# Mutating an antibody Fv against glycine cleavage system H protein

The target was the lipoyl-binding domain of glycine cleavage system H protein from Gloeobacter violaceus.

Target sequence: TVVVGVTSYAVDQLGDIVFVSLPEEGDRINRGDSFGSIESVKAVEELYAPLSGTVLSVNTVAVEDPALIGSDPYGDGWLIKVR

Starting heavy (HC) and light (LC) variable domains, each numbered sequentially: VH: EVQLVESGGGLVQPGGSLRLSCAASGFDLGIYWMNWVRQAPGKGLEWVGEIKNELNSYTTHYAESVKGRFTISRDDSKNSLYLQMNSLKTEDTAVYYCARDDYDGFLYVFDEGGAPPWGQGTTVTVSS VL: DIVMTQTPLSLSVTPGQPASISCKSSQSLSYGKRYTYLNWVLQKPGQSPQRLIYEASYRDSGVPDRFSGSGSGTDFTLKISRVEAEDVGVYYCMQTRSPYTFGQGTKLEIK

Predicted structure:
């Protein structure tokens, strides 16, 4: 099982994060395809899957409070867990 | 378990060539960028180069000391990383490690419960 | 290339006492407000290197909380609040703006 999230590098490029769209638990993602999107005050970026697998968990706290992704990207601001 | 194992080290004369392999197990190598790092006897660590993943076009970068002589490649279908070393010099004598990089610029992919792995190293000796 | 300078190069510490290692870079390692191109790596005797700290201050999973990293720009510090016997080895700072470079290493020994 791996944890996927945005790097602090990405947070600096994005700025204030206001919205994130993520798959649901049980969804299949395929490497290179979009699995979601992330929106900041400056831009909307597609999230391209770094691996293929089944989504085991989605960070619903981050979906409800996207600022968490920017404030704690390596901790509570994770996005998905994949098998 | 997540593991990297280097092989292919040995004794070679100056001017010779050697090819090192790094076999990954317990994870898909294709997800990650990879590094080669070396350590001369009694010395510190020296970065040799990197190779990015397919999403980043397999781009490579090298330390100046090896540029033009060393080539990093990968075969994701075999879960393997390679270092081709040509025109070897005595100063290339070192233990060579492969190491996983969990960072791909925009997204990270972390193992739950572990730091990115390093291999145990393979020894290259360049001597006449 | 970015030059990384560590001080001291050698430490001898009584068990239970703190230790501090300084790392200075020849160029700023900051990107934006958050990202820092600095890792700390430990090589224990007879073992392969292992990363302890990434981006100056984030501990890898399994690293005891007695290890902490701090700093920004060109000045960075690794601290061990209470040194234990298993902490012996050589500590390297490593900058991660390609081409990557390491500090000279700091050998930590138990007194």
């Amino acid at each position: 099982t791996v944890v996927v999230g945005v790097t602090s590098y990405a947070v600096d490029q994005l700025g204030d994060i206001v919205f994130v769209s993520l798959p649901e638990e049980g969804d299949r993602i395929n490497r290179g395809d979009s699995f979601g999107s992330i929106e900041s005050v400056k831009a909307v970026e597609e999230l391209y899957a770094p691996l293929s697998g089944t989504v085991l968990s989605v960070n619903t706290v981050a979906v409800e409070d996207p600022a968490l992704i920017g404030s704690d990207p390596y901790g509570d601001g994770w996005l998905i867990k994949v098998r | 378990e997540v593991q990297l194992v280097e092989s292919g080290g040995g004794l070679v004369q100056p001017g010779g060539s050697l090819r090192l392999s790094c076999a990954a197990s317990g994870f898909d190598l294709g997800i990650y960028w990879m590094n080669w790092v070396r350590q001369a006897p009694g010395k510190g660590l020296e970065w040799v180069g990197e190779i990015k993943n397919e999403l980043n076009s397999y781009t490579t970068h090298y330390a100046e000391s090896v540029k033009g002589r060393f080539t990093i490649s990968r075969d994701d279908s075999k879960n393997s990383l390679y270092l081709q070393m040509n025109s070897l010099k005595t100063e290339d004598t070192a233990v060579y490690y492969c190491a996983r990089d969990d960072y791909d610029g925009f997204l990270y992919v972390f193992d739950e419960g572990g730091a990115p792995p390093w291999g145990q190293g393979t020894t290259v000796t360049v001597s006449s | 290339d970015i030059v990384m300078t560590q001080t001291p190069l050698s430490l001898s510490v009584t068990p239970g006492q703190p230790a501090s290692i300084s790392c200075k870079s020849s160029q700023s390692l900051s990107y934006g407000k958050r990202y820092t191109y600095l890792n700390w790596v430990l090589q224990k005797p007879g073992q392969s290197p292992q990363r302890l700290i990434y981006e100056a201050s984030y501990r890898d999973s399994g690293v005891p909380d007695r290890f902490s990293g701090s700093g920004s720009g060109t000045d960075f510090t690794l601290k061990i609040s209470r040194v234990e016997a298993e902490d012996v080895g050589v500590y390297y700072c490593m900058q991660t703006r390609s081409p990557y470079t390491f500090g000279q290493g700091t050998k930590l020994e138990i007194k």

All structures and binding outcomes here came from prediction; none was measured.

## 1. HC L107Y/F110I and LC Y58W

In the starting template, HC L107 lay against target V4, V6, F35 and P50, while HC F110 and LC Y58 touched target Y74. Computed binding probably went down. Y107 reached target L47 and Y48 but left V4, and I110 lost Y74, although W58 kept it. The new contacts may not have compensated for the lost hydrophobic packing.

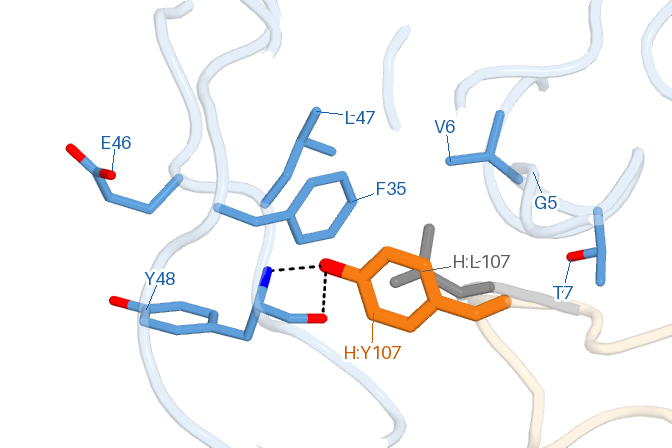
HC L107Y (old side chain gray, new orange) near target V6, F35, L47 and Y48 (blue). The close-ups each come from a single predicted structure, whose polar contacts are dashed; the description keeps to bonds found in a majority of the models.

## 2. HC Y108F and LC S30T

HC Y108 stretched along target V3 through T7, touched Y74 and hydrogen-bonded to the P73 backbone; LC S30 had no lasting contact. The pair was predicted to be deleterious. F108 lost only P73, T30 stayed clear, and HC E112 and LC R34 shed contacts. Which loss mattered was unclear.

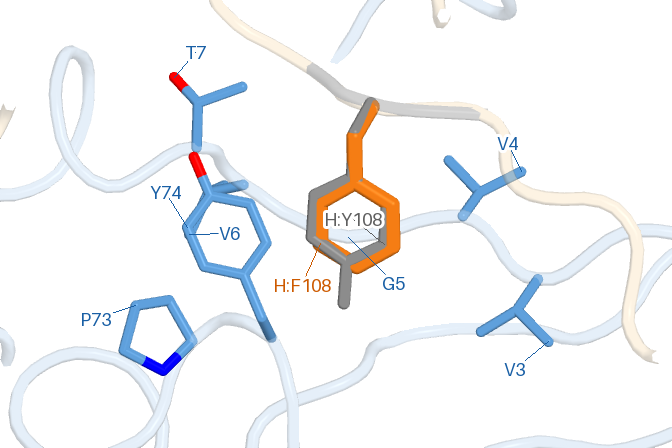
HC Y108F beside target V3 through T7, P73 and Y74.

## 3. HC Y108F and LC R34H

The same HC mutation accompanied a change at LC R34, which touched target V11 and D12 and bonded to the G70 backbone. Computed binding held steady. The P73 and G70 hydrogen bonds vanished, while H34 kept V11 and D12 and added S8. Neither bond appeared essential.

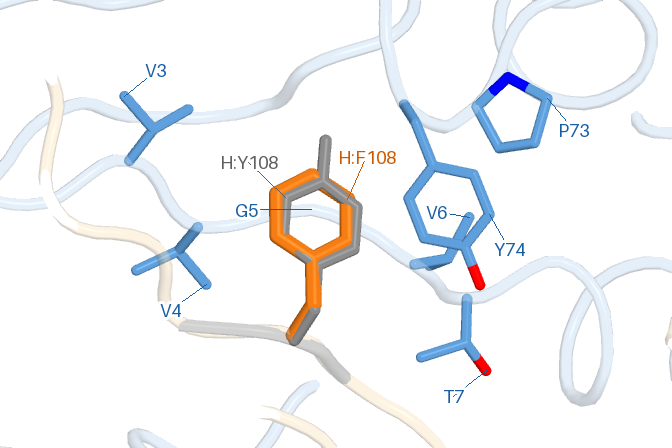
HC Y108F with target G5, P73 and Y74.

## 4. HC Y103S/F106L/E112N

HC Y103 touched target T7 and Y9, F106 met target A10, L14 and E45, and E112 formed a salt bridge with target K81. The mutant was predicted to be neutral. Those contacts largely disappeared, but L106 touched Y9 and retained its backbone bonds to T7, which perhaps held the loop in place.

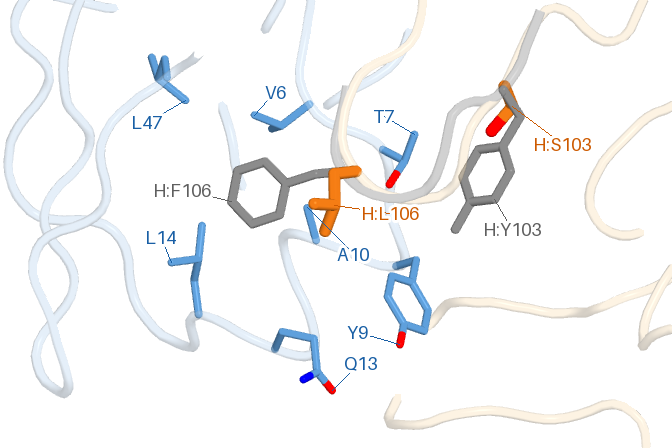
HC F106L/Y103S near target T7, Y9, A10 and L14.

## 5. HC Y108F and LC Y35H

HC Y108 again gave up its hydroxyl, this time alongside a mutation of LC Y35, a neighbor of target S8, Y9 and D12. Predicted binding hardly moved. H35 kept those partners and added a hydrogen bond to S8, so a smaller polar ring seemed adequate here.

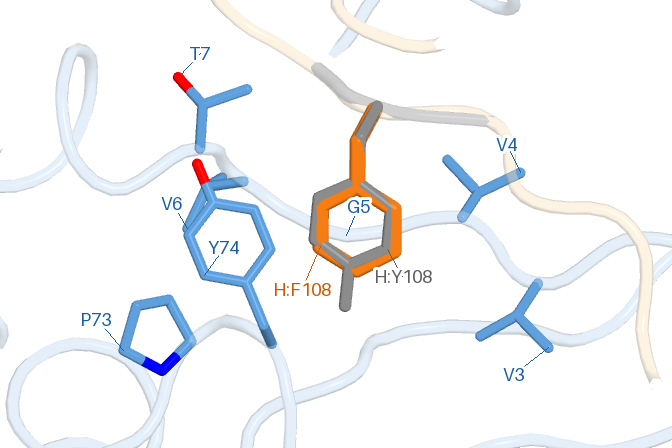
HC Y108F alongside target V3 through T7 and Y74.

## 6. HC F110V/E112T and LC Y35W

HC F110 contacted target Y74, HC E112 engaged target T1, V3 and K81, and LC Y35 rested against target S8 and Y9. Computed binding went down. V110 lost Y74 and T112 only grazed T1 and V3, while W35 preserved its contacts. Shorter HC side chains or the bulkier tryptophan could have been responsible.

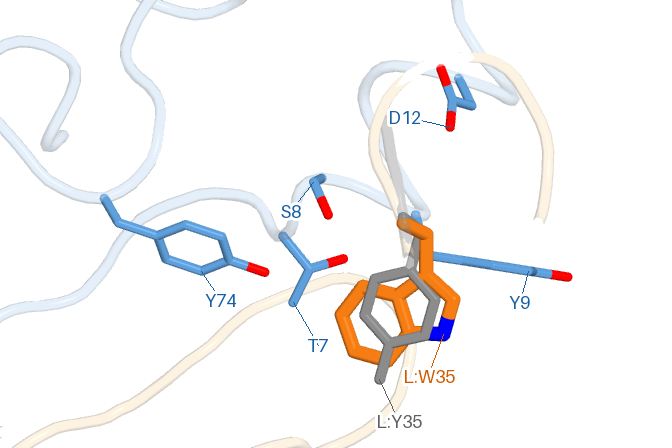
LC Y35W beside target S8, Y9 and D12.

## 7. HC Y103F/Y108F

Two CDR-H3 tyrosines lost their hydroxyls: Y103, beside target T7 and Y9, and Y108, bonded to target P73. This combination was predicted to be beneficial and became the template. F103 traded Y9 for Y74, and F108 still lined the target strand. Less polar rings may have suited the surface around Y74. Y108F had not helped in earlier combinations, which pointed to F103 or the pairing, though neither mutation was tested alone.

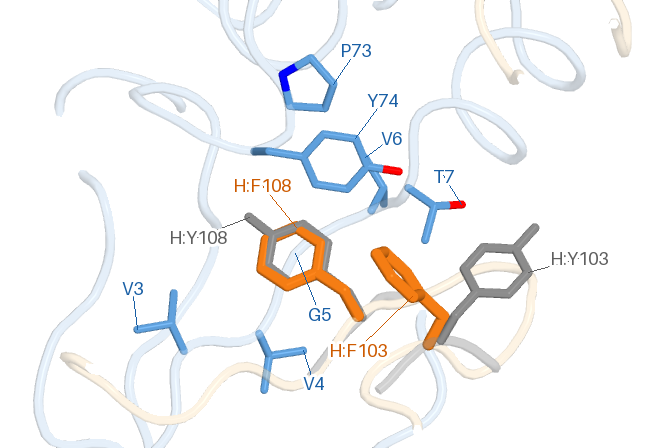
HC Y108F/Y103F near target V3 through T7, P73 and Y74.

## 8. HC F108I/V109L and LC Y31L

HC F108 covered target V3 through T7, HC V109 touched target V2 and P50, and LC Y31 met target Y9 and hydrogen-bonded to Q13. Computed binding fell sharply. I108 lost V3, V4 and V6, L109 kept its partners, and L31 lost the hydrogen bond. Isoleucine plausibly could not cover the strand as a flat ring did, though the other mutations may have contributed.

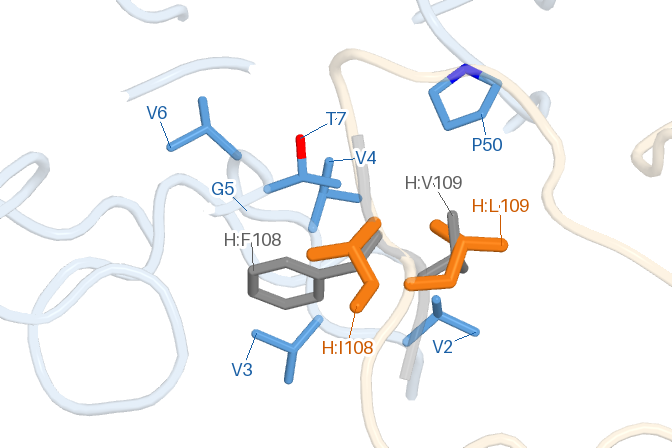
HC F108I/V109L with target V2 through T7 and P50.

## 9. LC S30T/Y35H/S98L

Of these residues, only LC Y35 consistently touched the target, at S8, Y9 and D12. Computed binding went up slightly, and all three mutations entered the template. H35 again hydrogen-bonded to S8, while T30 and L98 remained off the interface. That bond may have helped, but it had brought no net gain in mutant 5.

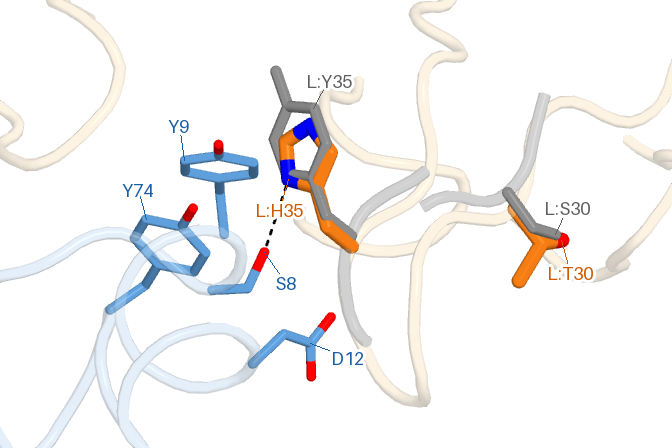
LC Y35H/S30T with target S8, Y9 and D12.

## 10. HC F108Y and LC H35Y

Tyrosine returned at HC F108, along the target strand, and at LC H35, bonded to target S8. The prediction was neutral. The hydrogen bond to target P73 reappeared as the one to S8 vanished, possibly an even trade.

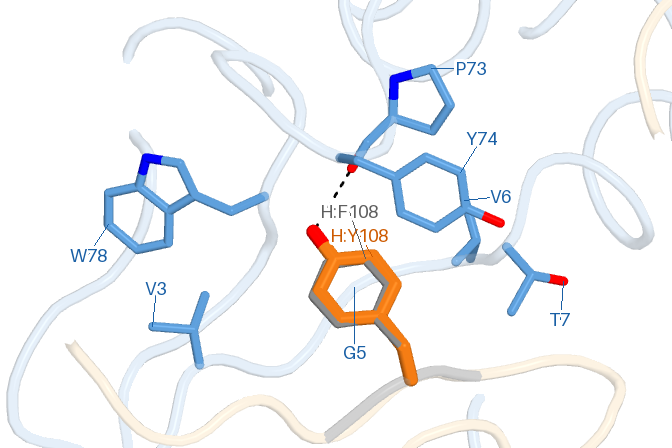
HC F108Y near target P73, Y74 and W78.

## 11. HC D104L and LC R34H

HC D104 grazed target P50, while LC R34 now contacted target V11, D12 and S71. The mutant was predicted to be slightly beneficial and became the template. L104 still only brushed P50; H34 released S71 and settled against D12. HC F106 and L107 also gained contacts with target I38 and F35, respectively, so the benefit may have been indirect.

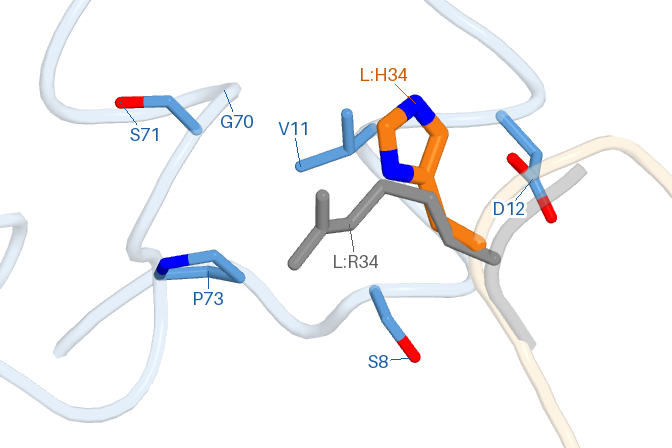
LC R34H among target V11, D12 and S71.

## 12. HC F108Y/D111E and LC K33E

HC F108 lined the target strand, HC D111 skimmed target T1 and V2, and LC K33 bonded to target D12 through its own backbone. Computed binding was essentially unchanged. Y108 regained P73 and E111 leaned on V2, but HC E112 lost its salt bridge to target K81. E33 kept the backbone bond, which may explain why charge reversal was tolerated.

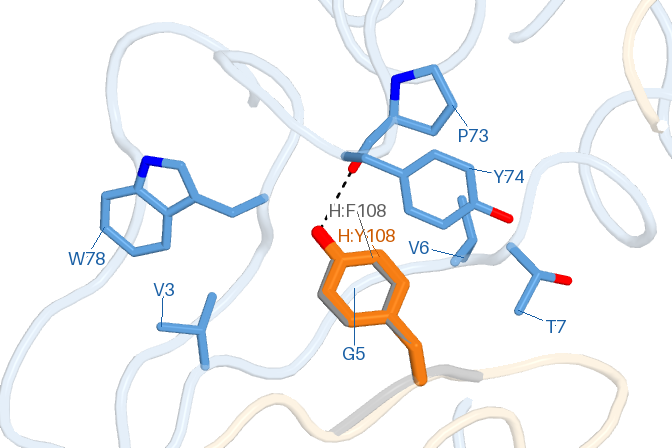
HC F108Y beside target G5, P73 and Y74.

## 13. HC F108Y/D111E

The same HC residues, along the target's N-terminal stretch, were mutated with LC K33 left intact. This too was predicted to be neutral. Contacts with target P73 and V2 again came as the K81 bridge went. Comparison with mutant 12 suggested that the charge at LC 33 mattered little.

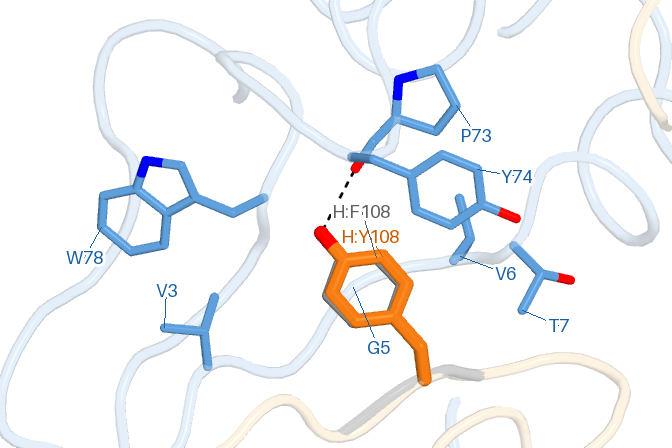
HC F108Y with target V3, T7, P73 and Y74.

## 14. LC Y37M/Y58D

LC Y37 lightly touched target Y9, and LC Y58 rested on target Y74. Predicted binding stayed level. M37 had no lasting contact, D58 scarcely reached Y74, and LC E55 lost its hydrogen bond to that residue. New contacts from LC Y31 to target Y9, D12 and Q13 may have compensated.

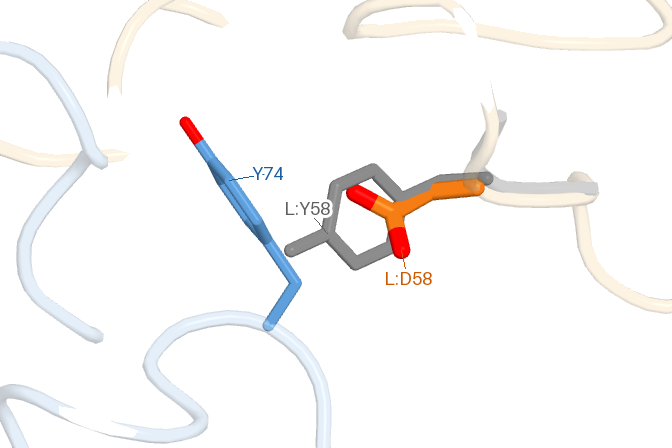
LC Y58D and target Y74.

## 15. HC D101Q/D111E and LC Y100K

HC D101 and LC Y100 had no stable target partners, and HC D111 only brushed target T1 and V2. The mutations were predicted to be neutral together. Q101 and K100 stayed off the interface. E111 again met V2 as HC E112 lost target V3 and K81, apparently a balanced exchange.

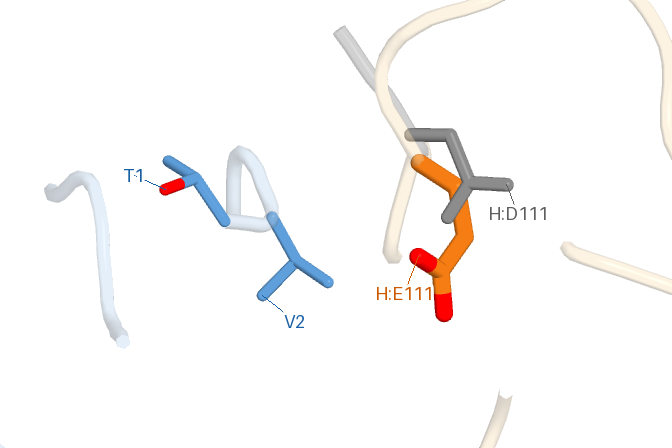
HC D111E beside target T1 and V2.

## 16. HC V109L and LC H34R/Y37F

HC V109 touched target V2 and P50, LC H34 met target V11 and D12, and LC Y37 grazed target Y9. Computed binding dipped slightly. L109 added target V4 and L51, R34 regained S71, and F37 settled on Y9, but HC E112 lost its salt bridge. The contacts gave no clear explanation, though leucine may have crowded the loop.

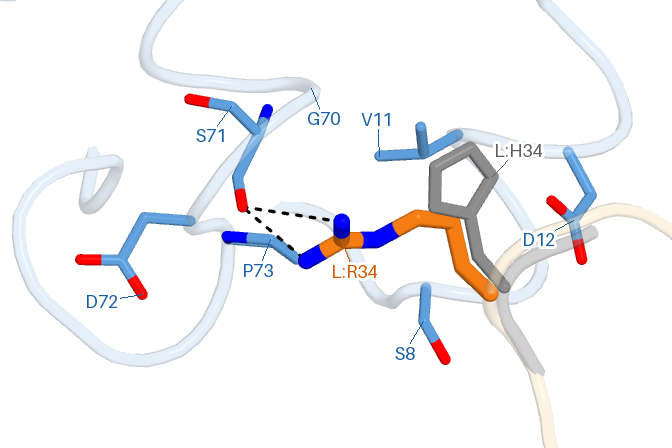
LC H34R near target S8, D12 and S71.

## 17. HC I31T/F110I and LC Y54W

HC I31 lay against target L51, while HC F110 and LC Y54 touched target Y74. Computed binding remained about the same. T31 added a hydrogen bond to the target P50 backbone and W54 kept Y74, perhaps offsetting the loss of Y74 by I110.

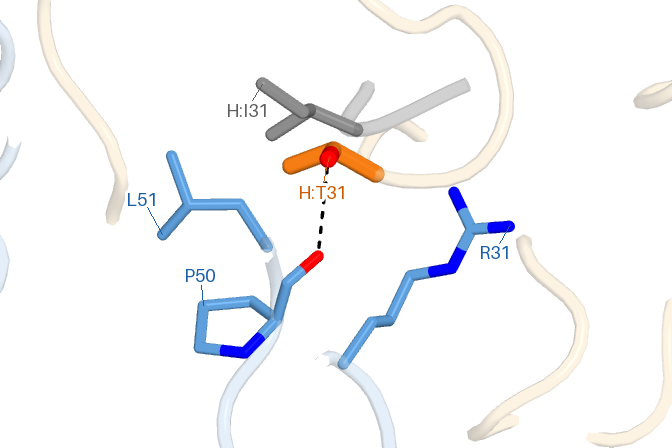
HC I31T with target R31, P50 and L51.

## The final design and what the predictions favor

Mutant 11 was the best design, with far better predicted binding than the start. It carried HC Y103F/D104L/Y108F and LC S30T/R34H/Y35H/S98L.

Final sequence: VH: EVQLVESGGGLVQPGGSLRLSCAASGFDLGIYWMNWVRQAPGKGLEWVGEIKNELNSYTTHYAESVKGRFTISRDDSKNSLYLQMNSLKTEDTAVYYCARDDFLGFLFVFDEGGAPPWGQGTTVTVSS VL: DIVMTQTPLSLSVTPGQPASISCKSSQSLTYGKHHTYLNWVLQKPGQSPQRLIYEASYRDSGVPDRFSGSGSGTDFTLKISRVEAEDVGVYYCMQTRLPYTFGQGTKLEIK

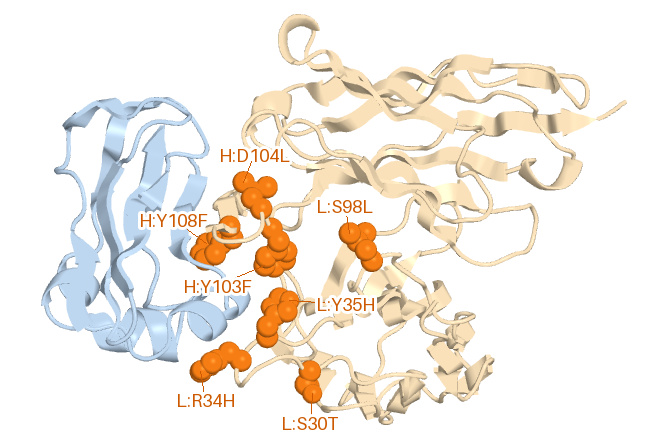
The final complex, with the target pale blue, the binder pale orange and mutated side chains as orange spheres.

The predictions favor a hydrophobic CDR-H3 running along the target's N-terminal strand, with the backbones of HC 106, 108 and 110 bonded to target T7, G5 and V3. They favor an aromatic ring at HC 108, either phenylalanine or tyrosine, and the clearest gain came with phenylalanine at both HC 103 and 108. HC L107 and V109 supplied aliphatic contacts around target P50, while HC F103, F108 and F110 joined LC Y54 and Y58 around target Y74.

On the polar side, the backbone of LC 33 to 35 held target D12, and histidines at LC 34 and 35 were part of small predicted gains. The HC E112 salt bridge appeared dispensable.

The predictions argue most against HC F108I/V109L with LC Y31L. More tentatively, they discourage enlarging HC 107 or 109, or shortening HC 110 and 112 together, although each was tested only alongside other mutations.